# Side-chain substitutions in a minibinder against a naphthoyl-CoA hydrolase

A methionine at the very start of the target chain marks this binding site, offering a flexible, nonpolar side chain among loops and a stretch of strand. The target is 1,4-dihydroxy-2-naphthoyl-CoA hydrolase from Andreprevotia, and its partner is a helical minibinder of 75 residues.

Target sequence: MSIWYRNYAVADLDKLCADTAVSYLDIRFAELGEDFVSASMPVDARTVQPMRVLHGGASCLLAETLGSVASNLVINPDAFYAVGAEINASHLRPATRGRVTGIARPIRLGSSQHVWDIRIENEAGGLVCIARLTNVVRRRRDSVERD

Starting binder sequence: DDPGMSDEEFQLHRAGREYLRAIGDDSPASKRVLEILERRKKARIAIQDGKDVKKARKEVKKQVKKLRKFFGLDQ

The predicted pose of the binder on its target:
Amino acid sequence: MSIWYRNYAVADLDKLCADTAVSYLDIRFAELGEDFVSASMPVDARTVQPMRVLHGGASCLLAETLGSVASNLVINPDAFYAVGAEINASHLRPATRGRVTGIARPIRLGSSQHVWDIRIENEAGGLVCIARLTNVVRRRRDSVERD
Amino acid sequence: DDPGMSDEEFQLHRAGREYLRAIGDDSPASKRVLEILERRKKARIAIQDGKDVKKARKEVKKQVKKLRKFFGLDQ
């Protein structure tokens, strides 16, 4: 039994991120499981820092993307929205080529707070980064009612 | 007040999913856990949709109690 609000397909996620920072860094969603979502990101001129290793900030952007998308898949998008409140990360291994893959799994799915565990690995399965993202979930207010 | 999912409810639901992955077969116990998880999810969706919320919250509490009992945590 999945944690998602609807029966989403992974292909829908790339379309959702078109013409954003996500697509410009060539982040591609790979799998949507019952309780996780994964995406890959290149290690190249778009994502490396001056020493030509994957920028820790790029890893954080991947982690933020995964957890933010995941929260929005859990909630009813007509009634709620999720926004990032805090991210922390530990950068454990350099990455210099190919793609890294991140996977987000839930730590807590409250009505007003979601906490995600994100792990990012290189192509050999080596752990590049671990991150935790806290999102705040808020009720939408229909501004049309005030017109 | 935030009437959302308690930490206990989240952990019990996760334990239920892990149980189904580990056991995997059509045992009477697995079918009972699956039904509990399905009814809870339907109720949580109804709460998010604002549909029959009072009834849906009662249904969530009922299913959490069943799952607590299934894992021997009701004492």

All structures here are computed, so every effect on binding is a prediction rather than a measurement. Each trial makes substitutions in the working design, the best binder so far.

## Trial 1: R21L, K41E

If R21L and K41E are applied, predicted binding falls sharply. Binder R21, on helix 1, forms a salt bridge with target D35. K41, on helix 2, lies against target M1 and hydrogen-bonds to target S2 and W4. The variant has no reliable pose, plausibly because leucine cannot pair with aspartate and glutamate cannot replace lysine as a hydrogen-bond donor.

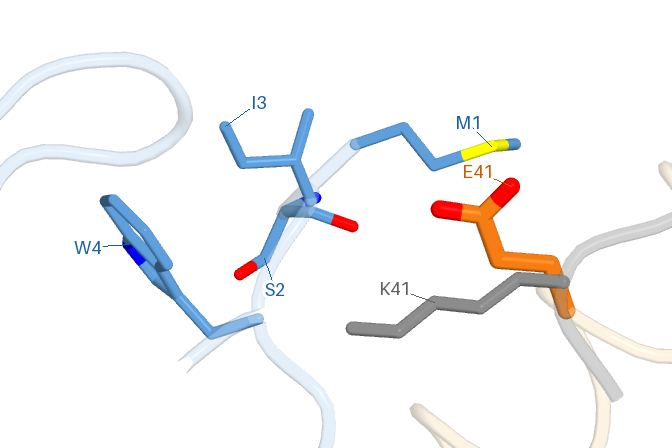
K41E beside target M1, S2, I3 and W4, with the old side chain gray, the new one orange and target residues blue. Only one of the repeated predictions is pictured each time, with dashes for its possible hydrogen bonds; the text goes by what most predictions agree on, which may be fewer bonds.

## Trial 2: L37I, E38M, K41E

Against the working design, the L37I, E38M, K41E variant loses heavily on predicted affinity. All three original helix 2 residues meet target M1, L37 only faintly, and the variant cannot be placed with confidence. The recurring charge reversal at binder position 41 is a suspect, though it is not isolated.

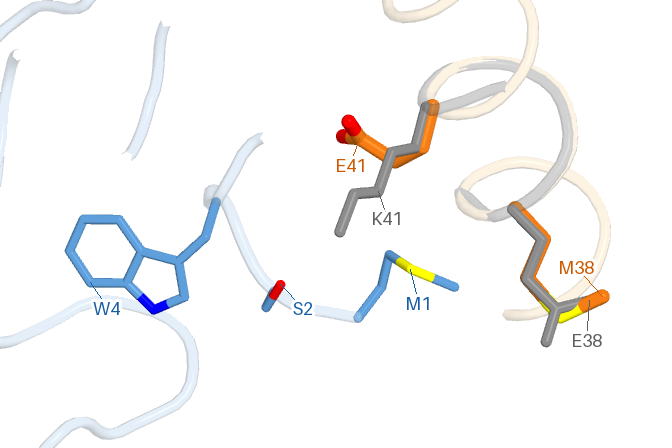
K41E and E38M near target M1, S2 and W4, with the variant laid onto the earlier pose.

## Trial 3: F10Y, R17L, L37V

F10Y, R17L and L37V are expected to weaken binding greatly. On helix 1, F10 rests on the target strand from P106 to L109, and R17 pairs with target D35. No dependable pose remains. A hydroxyl added to a packed ring and the removal of a charge could each contribute, as could the shorter side chain near target M1.

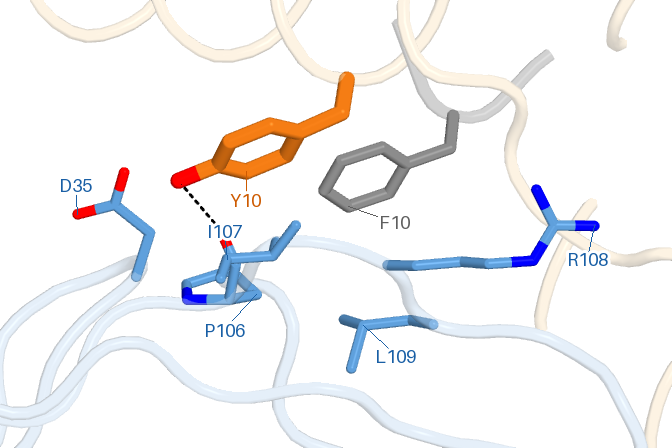
F10Y with target D35 and P106 through L109.

## Trial 4: G4I, K41H

With G4I and K41H, the binder is predicted to grip the target worse. G4, in the binder's opening loop, only grazes target S111, and the variant's placement is uncertain. Histidine may lack the reach and charge that lysine brings to the target backbone, while isoleucine may restrict the loop.

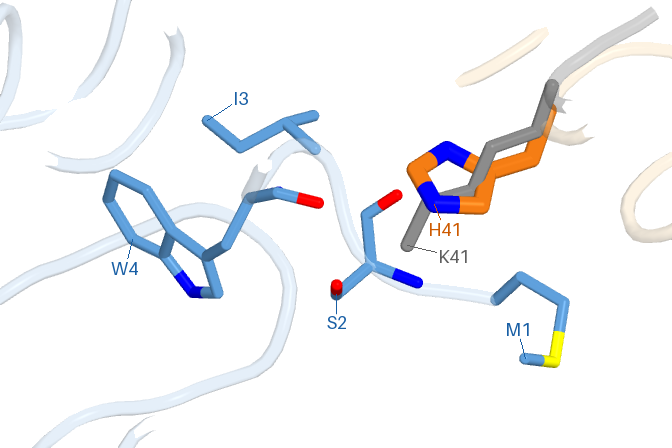
K41H beside target M1, S2, I3 and W4.

## Trial 5: D2L, D49W

Introducing D2L and D49W leaves predicted affinity about unchanged. The binder adopts a different pose, with its position 2 moving from target S111 to F36. W49 finds no lasting contact, whereas D49 on helix 2 hydrogen-bonds to target Y5 and N76. The tie therefore says little about tolerance in the original pose, and neither substitution is kept.

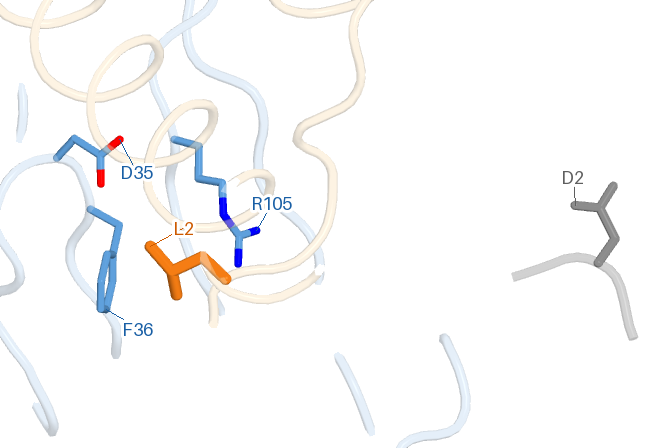
D2L near target D35, F36 and R105, with the old binder laid onto the new pose.

## Trial 6: L37M, I45V

If L37M and I45V are applied, computed binding stays flat. On helix 2, M37 meets target M1 more fully, and the smaller V45 still reaches target Y5. Binder P3 also settles against target F80 and S111. These nonpolar exchanges appear tolerated but are not carried forward.

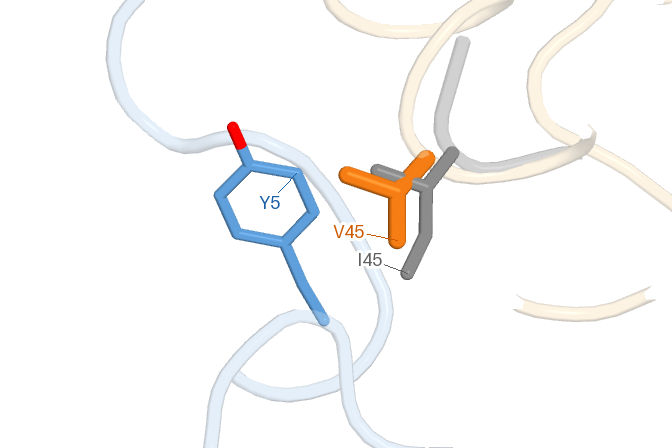
I45V beside target Y5.

## Trial 7: D2S, R40L

Against the working design, the D2S, R40L variant wins on predicted affinity. Binder S2 adds a hydrogen bond to target S111, while position 40 on helix 2 has no stable contact before or after. Binder P3 gains packing against target F80 and S111.

A better-seated loop may outweigh two apparent costs: binder D1 nears the like-charged target D147, and K41 loses its bond to the backbone of target S2. Both substitutions enter the working design.

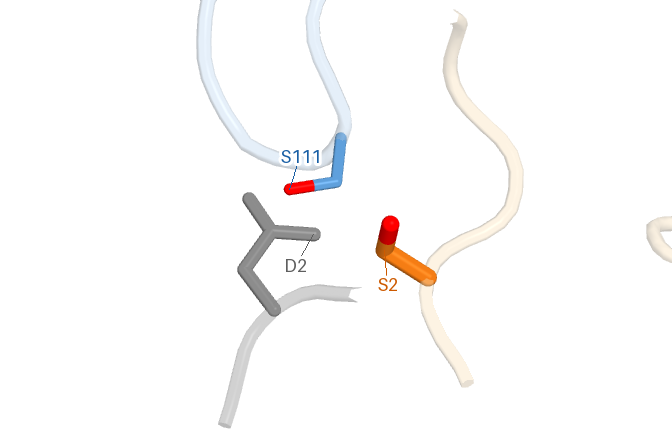
D2S beside target S111, with the old binder laid onto the new pose.

## Trial 8: L37Y, G50D

L37Y and G50D are expected to weaken binding. Y37 keeps contact with target M1, but binder E38 and K41 lose theirs as R17 and L20 gain it, suggesting that the larger ring rearranges the packing. The salt bridge from R21 to target D35 disappears, as does the backbone hydrogen bond from loop residue G50 to target R146.

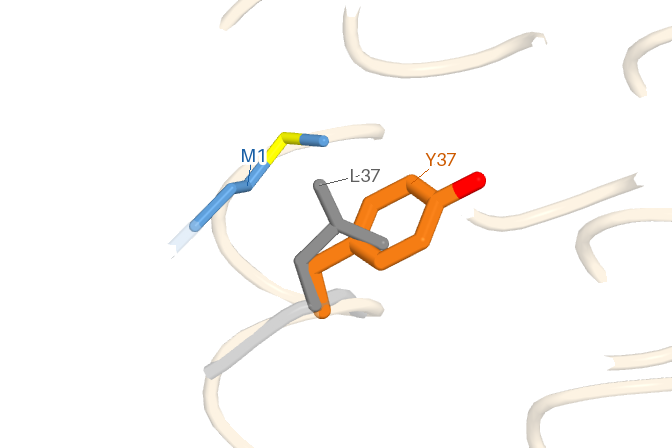
L37Y beside target M1.

## Trial 9: E38K, Q75N

With E38K and Q75N, the modelled grip is about the same. Lysine lies against target M1 as glutamate does, so this contact probably relies on the carbon chain more than the charge. The binder's last residue makes no persistent contact in either form. Binder D1 leaves target D147, but the working design stands.

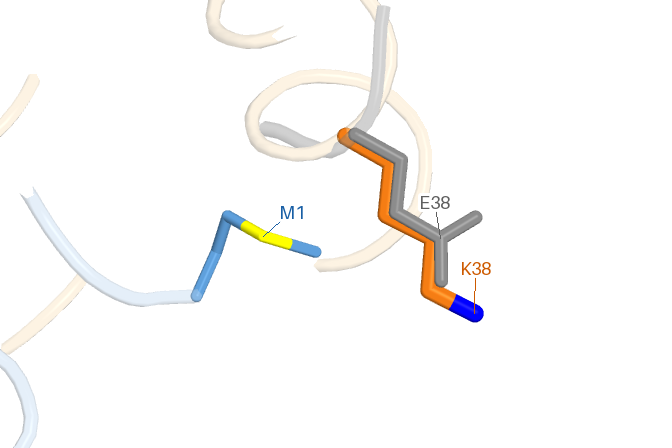
E38K beside target M1.

## Trial 10: S2D, E38K, L40S

Introducing S2D, E38K and L40S leaves computed affinity roughly level. Binder position 2 loses its hydrogen bond to target S111, K38 still meets target M1, and S40 stays unengaged. Binder K41 regains the backbone of target S2 while R44 releases that of target I3. The tie cautions against crediting serine alone for trial 7, and nothing is kept.

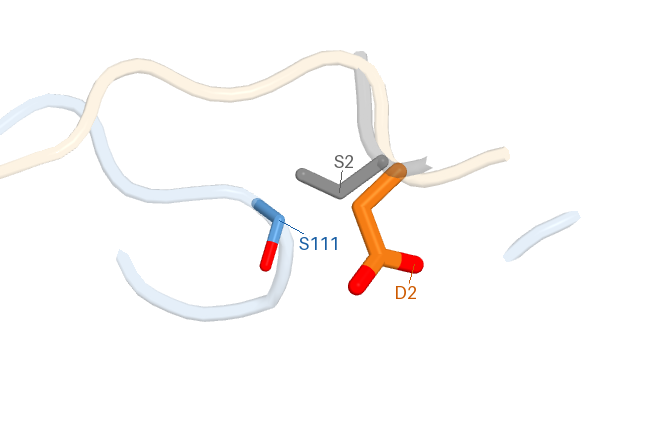
S2D beside target S111.

## Trial 11: K41R, D49Y

If K41R and D49Y are applied, predicted binding drops steeply. Both alter hydrogen-bonding residues, K41 serving target S2 and W4, and D49 serving target Y5 and N76. No credible pose emerges. Arginine keeps the charge, but its broad tip, or the bulk of tyrosine, may fit these polar sites poorly.

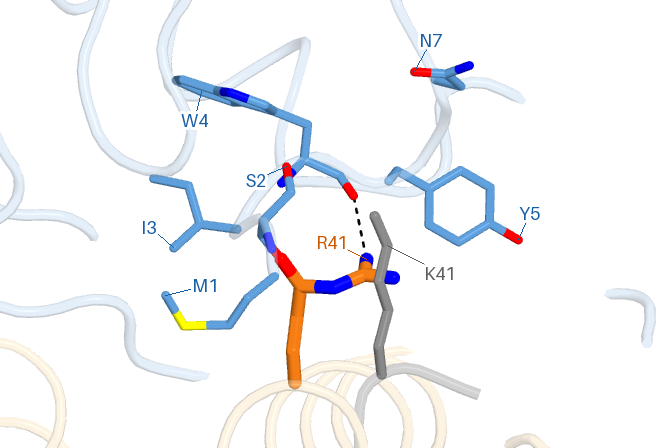
K41R with target M1 through Y5 and N7.

## Trial 12: R21M, Q48N, D49I

Against the working design, the R21M, Q48N, D49I variant loses badly on modelled affinity. Q48, on helix 2, hydrogen-bonds to the backbone of target V74 and N76, which asparagine may be too short to reach. The other substitutions remove polar partners for target D35, Y5 and N76. The variant's pose is unresolved, and the causes cannot be separated.

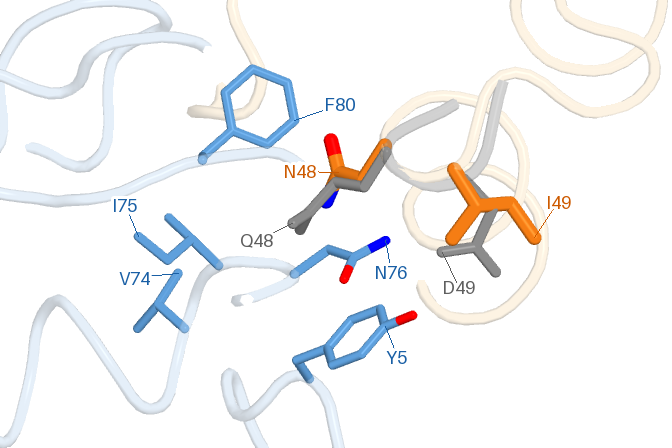
Q48N and D49I near target Y5, V74, I75 and N76, with the variant laid onto the earlier pose.

## Trial 13: P3F, K41R, I45R

P3F, K41R and I45R are expected to weaken binding severely. Binder P3 normally sits against target F80 and S111, and I45 against target Y5. The variant has no trustworthy placement. Losing proline's rigidity, charging a nonpolar contact and reshaping the donor at position 41 are all possible causes.

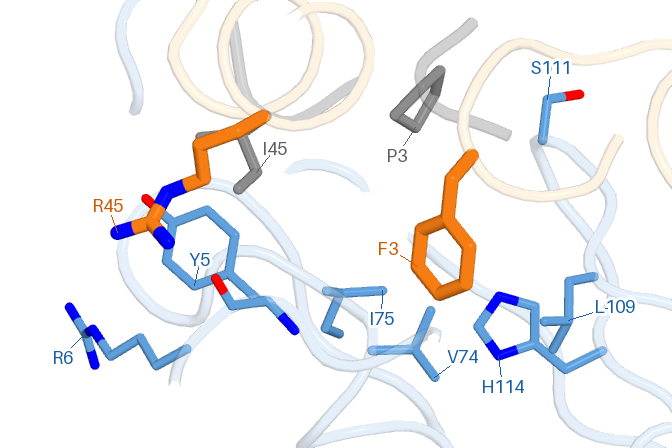
P3F and I45R with target residues including Y5, L109 and S111, with the variant laid onto the earlier pose.

## Trial 14: D1Y, E38S

With D1Y and E38S, the predicted grip is far worse. Tyrosine removes a negative charge near target D147, which might seem helpful, yet no clear pose results. Serine may be too short to cover target M1, but the contacts do not readily explain so large a loss.

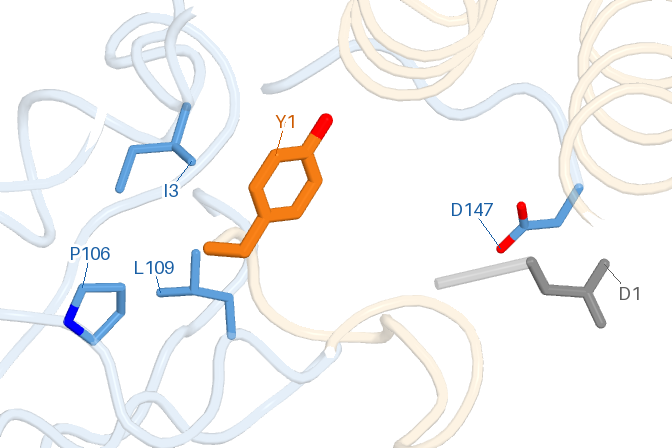
D1Y with target I3, P106, L109 and D147, with the variant laid onto the earlier pose.

## Trial 15: R14K, I23K, K42A

Introducing R14K, I23K and K42A increases predicted affinity. Positions 14 and 23 on helix 1 and 42 on helix 2 have no sustained target contact before or after. Elsewhere, binder D1 leaves target D147, and R44 loses its bond to target I3. The contacts do not explain the gain, though alanine might stabilize its helix. All three substitutions are carried forward.

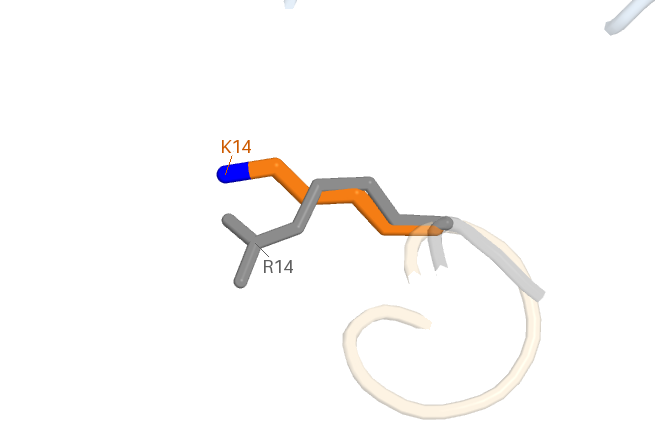
R14K, with no target residue close enough to draw.

## Trial 16: L37V, D49T

If L37V and D49T are applied, computed binding falls a long way. In the working design, L37 touches target M1 and D49 bonds to target Y5 and N76; the variant lacks a reliable pose. Threonine cannot reproduce a carboxylate, and both new side chains branch close to the backbone, which may unsettle helix 2.

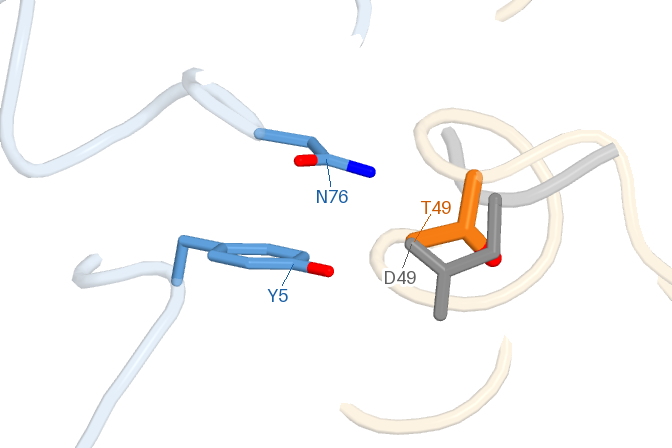
D49T near target Y5 and N76, with the variant laid onto the earlier pose.

## Trial 17: R17N, K41Q

Against the working design, the R17N, K41Q variant loses on predicted affinity. N17 gives up the salt bridge to target D35 and bonds to the backbone of target M1 instead. Q41 still meets target M1 and bonds to the backbone of target S2, but no longer to W4. Neutral amides seem to replace these cations only partly.

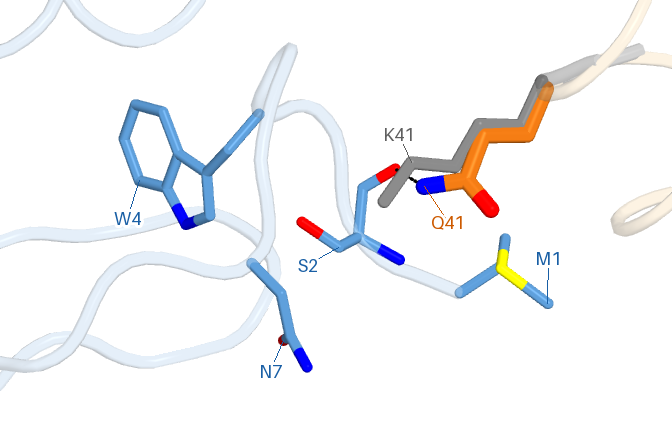
K41Q beside target M1, S2, W4 and N7.

## Trial 18: R17K, Q48R

R17K and Q48R are expected to weaken binding greatly. The variant cannot be positioned with confidence. Lysine keeps the charge facing target D35 but lacks arginine's forked hydrogen-bonding group. At binder position 48, arginine may be too large for the space glutamine fills along target V74, I75 and N76.

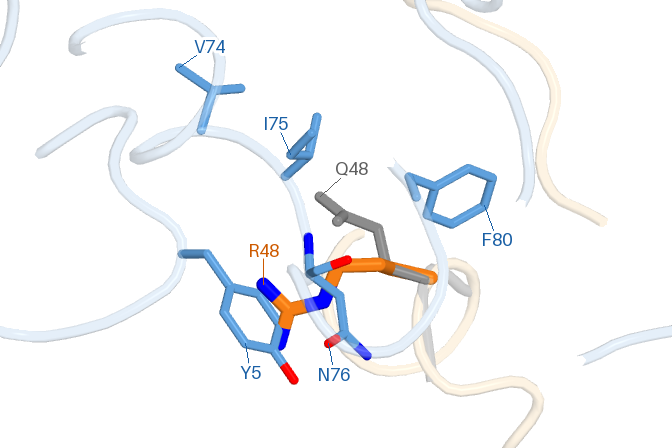
Q48R near target Y5, V74, I75 and N76, with the variant laid onto the earlier pose.

## Trial 19: H13S, E38K

With H13S and E38K, the binder is predicted to grip the target better. H13, on helix 1, only brushes target M1 and I3, and serine makes no lasting contact. K38 retains the packing against target M1, while R17 loses contact with target I3. E38K appears in two earlier ties, which hints at a role for H13S, but the backgrounds differ and the contacts offer no clear explanation. Both substitutions are kept.

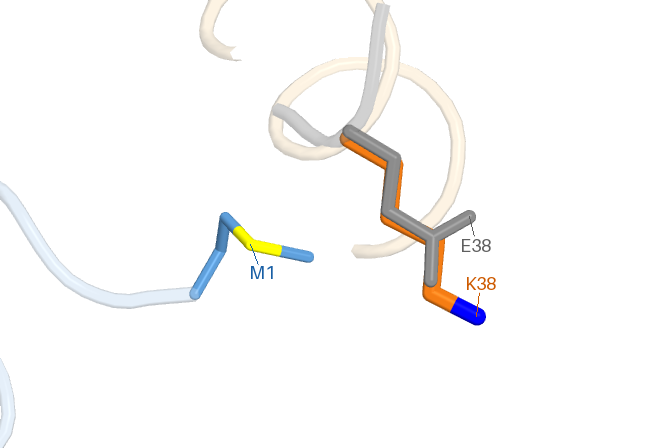
E38K next to target M1.

## The resulting design

The best design comes from trial 19 and carries D2S, H13S, R14K, I23K, E38K, R40L and K42A. It is predicted to bind far better than the start, and its interface is modelled with confidence.

Final binder sequence: DSPGMSDEEFQLSKAGREYLRAKGDDSPASKRVLEILKRLKAARIAIQDGKDVKKARKEVKKQVKKLRKFFGLDQ

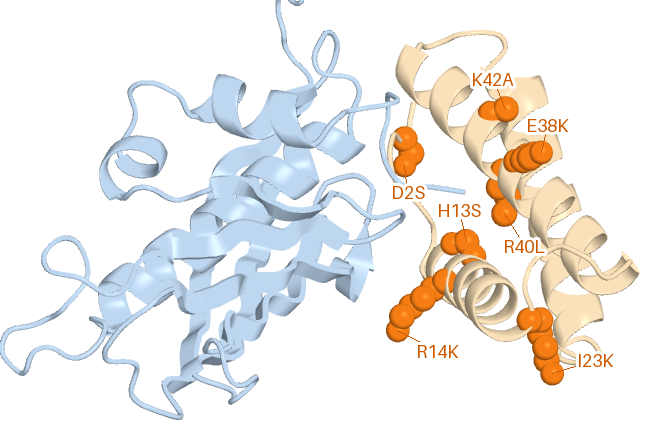
The whole final complex, with the target pale blue, the binder pale orange and side chains that differ from the start as orange spheres.

## What this target wants from a binder

On helix 2, the predictions favor lysine at 41 to hydrogen-bond with target S2 and W4, and side chains with enough carbon at 37 and 38 to cover target M1. They also favor an aliphatic residue at 45 against target Y5, glutamine at 48 for the backbone of target V74 and N76, and aspartate at 49 for target Y5 and N76.

On helix 1, the favored design has phenylalanine at 10 on the target strand, arginines at 17 and 21 for target D35, and aspartate at 7 for target R108. In its opening loop, S2 and P3 meet target S111, while backbone hydrogen bonds reach target L109 and R139.

The predictions argue against replacing binder K41 or Q48, removing the charges facing target D35, or putting valine or tyrosine at 37 or serine at 38. Replacing binder D49 ties only in a different pose. Because substitutions come in groups, each preference is an inference. The predicted gains all preserve the central contacts and vary residues at the edge of the interface or away from it.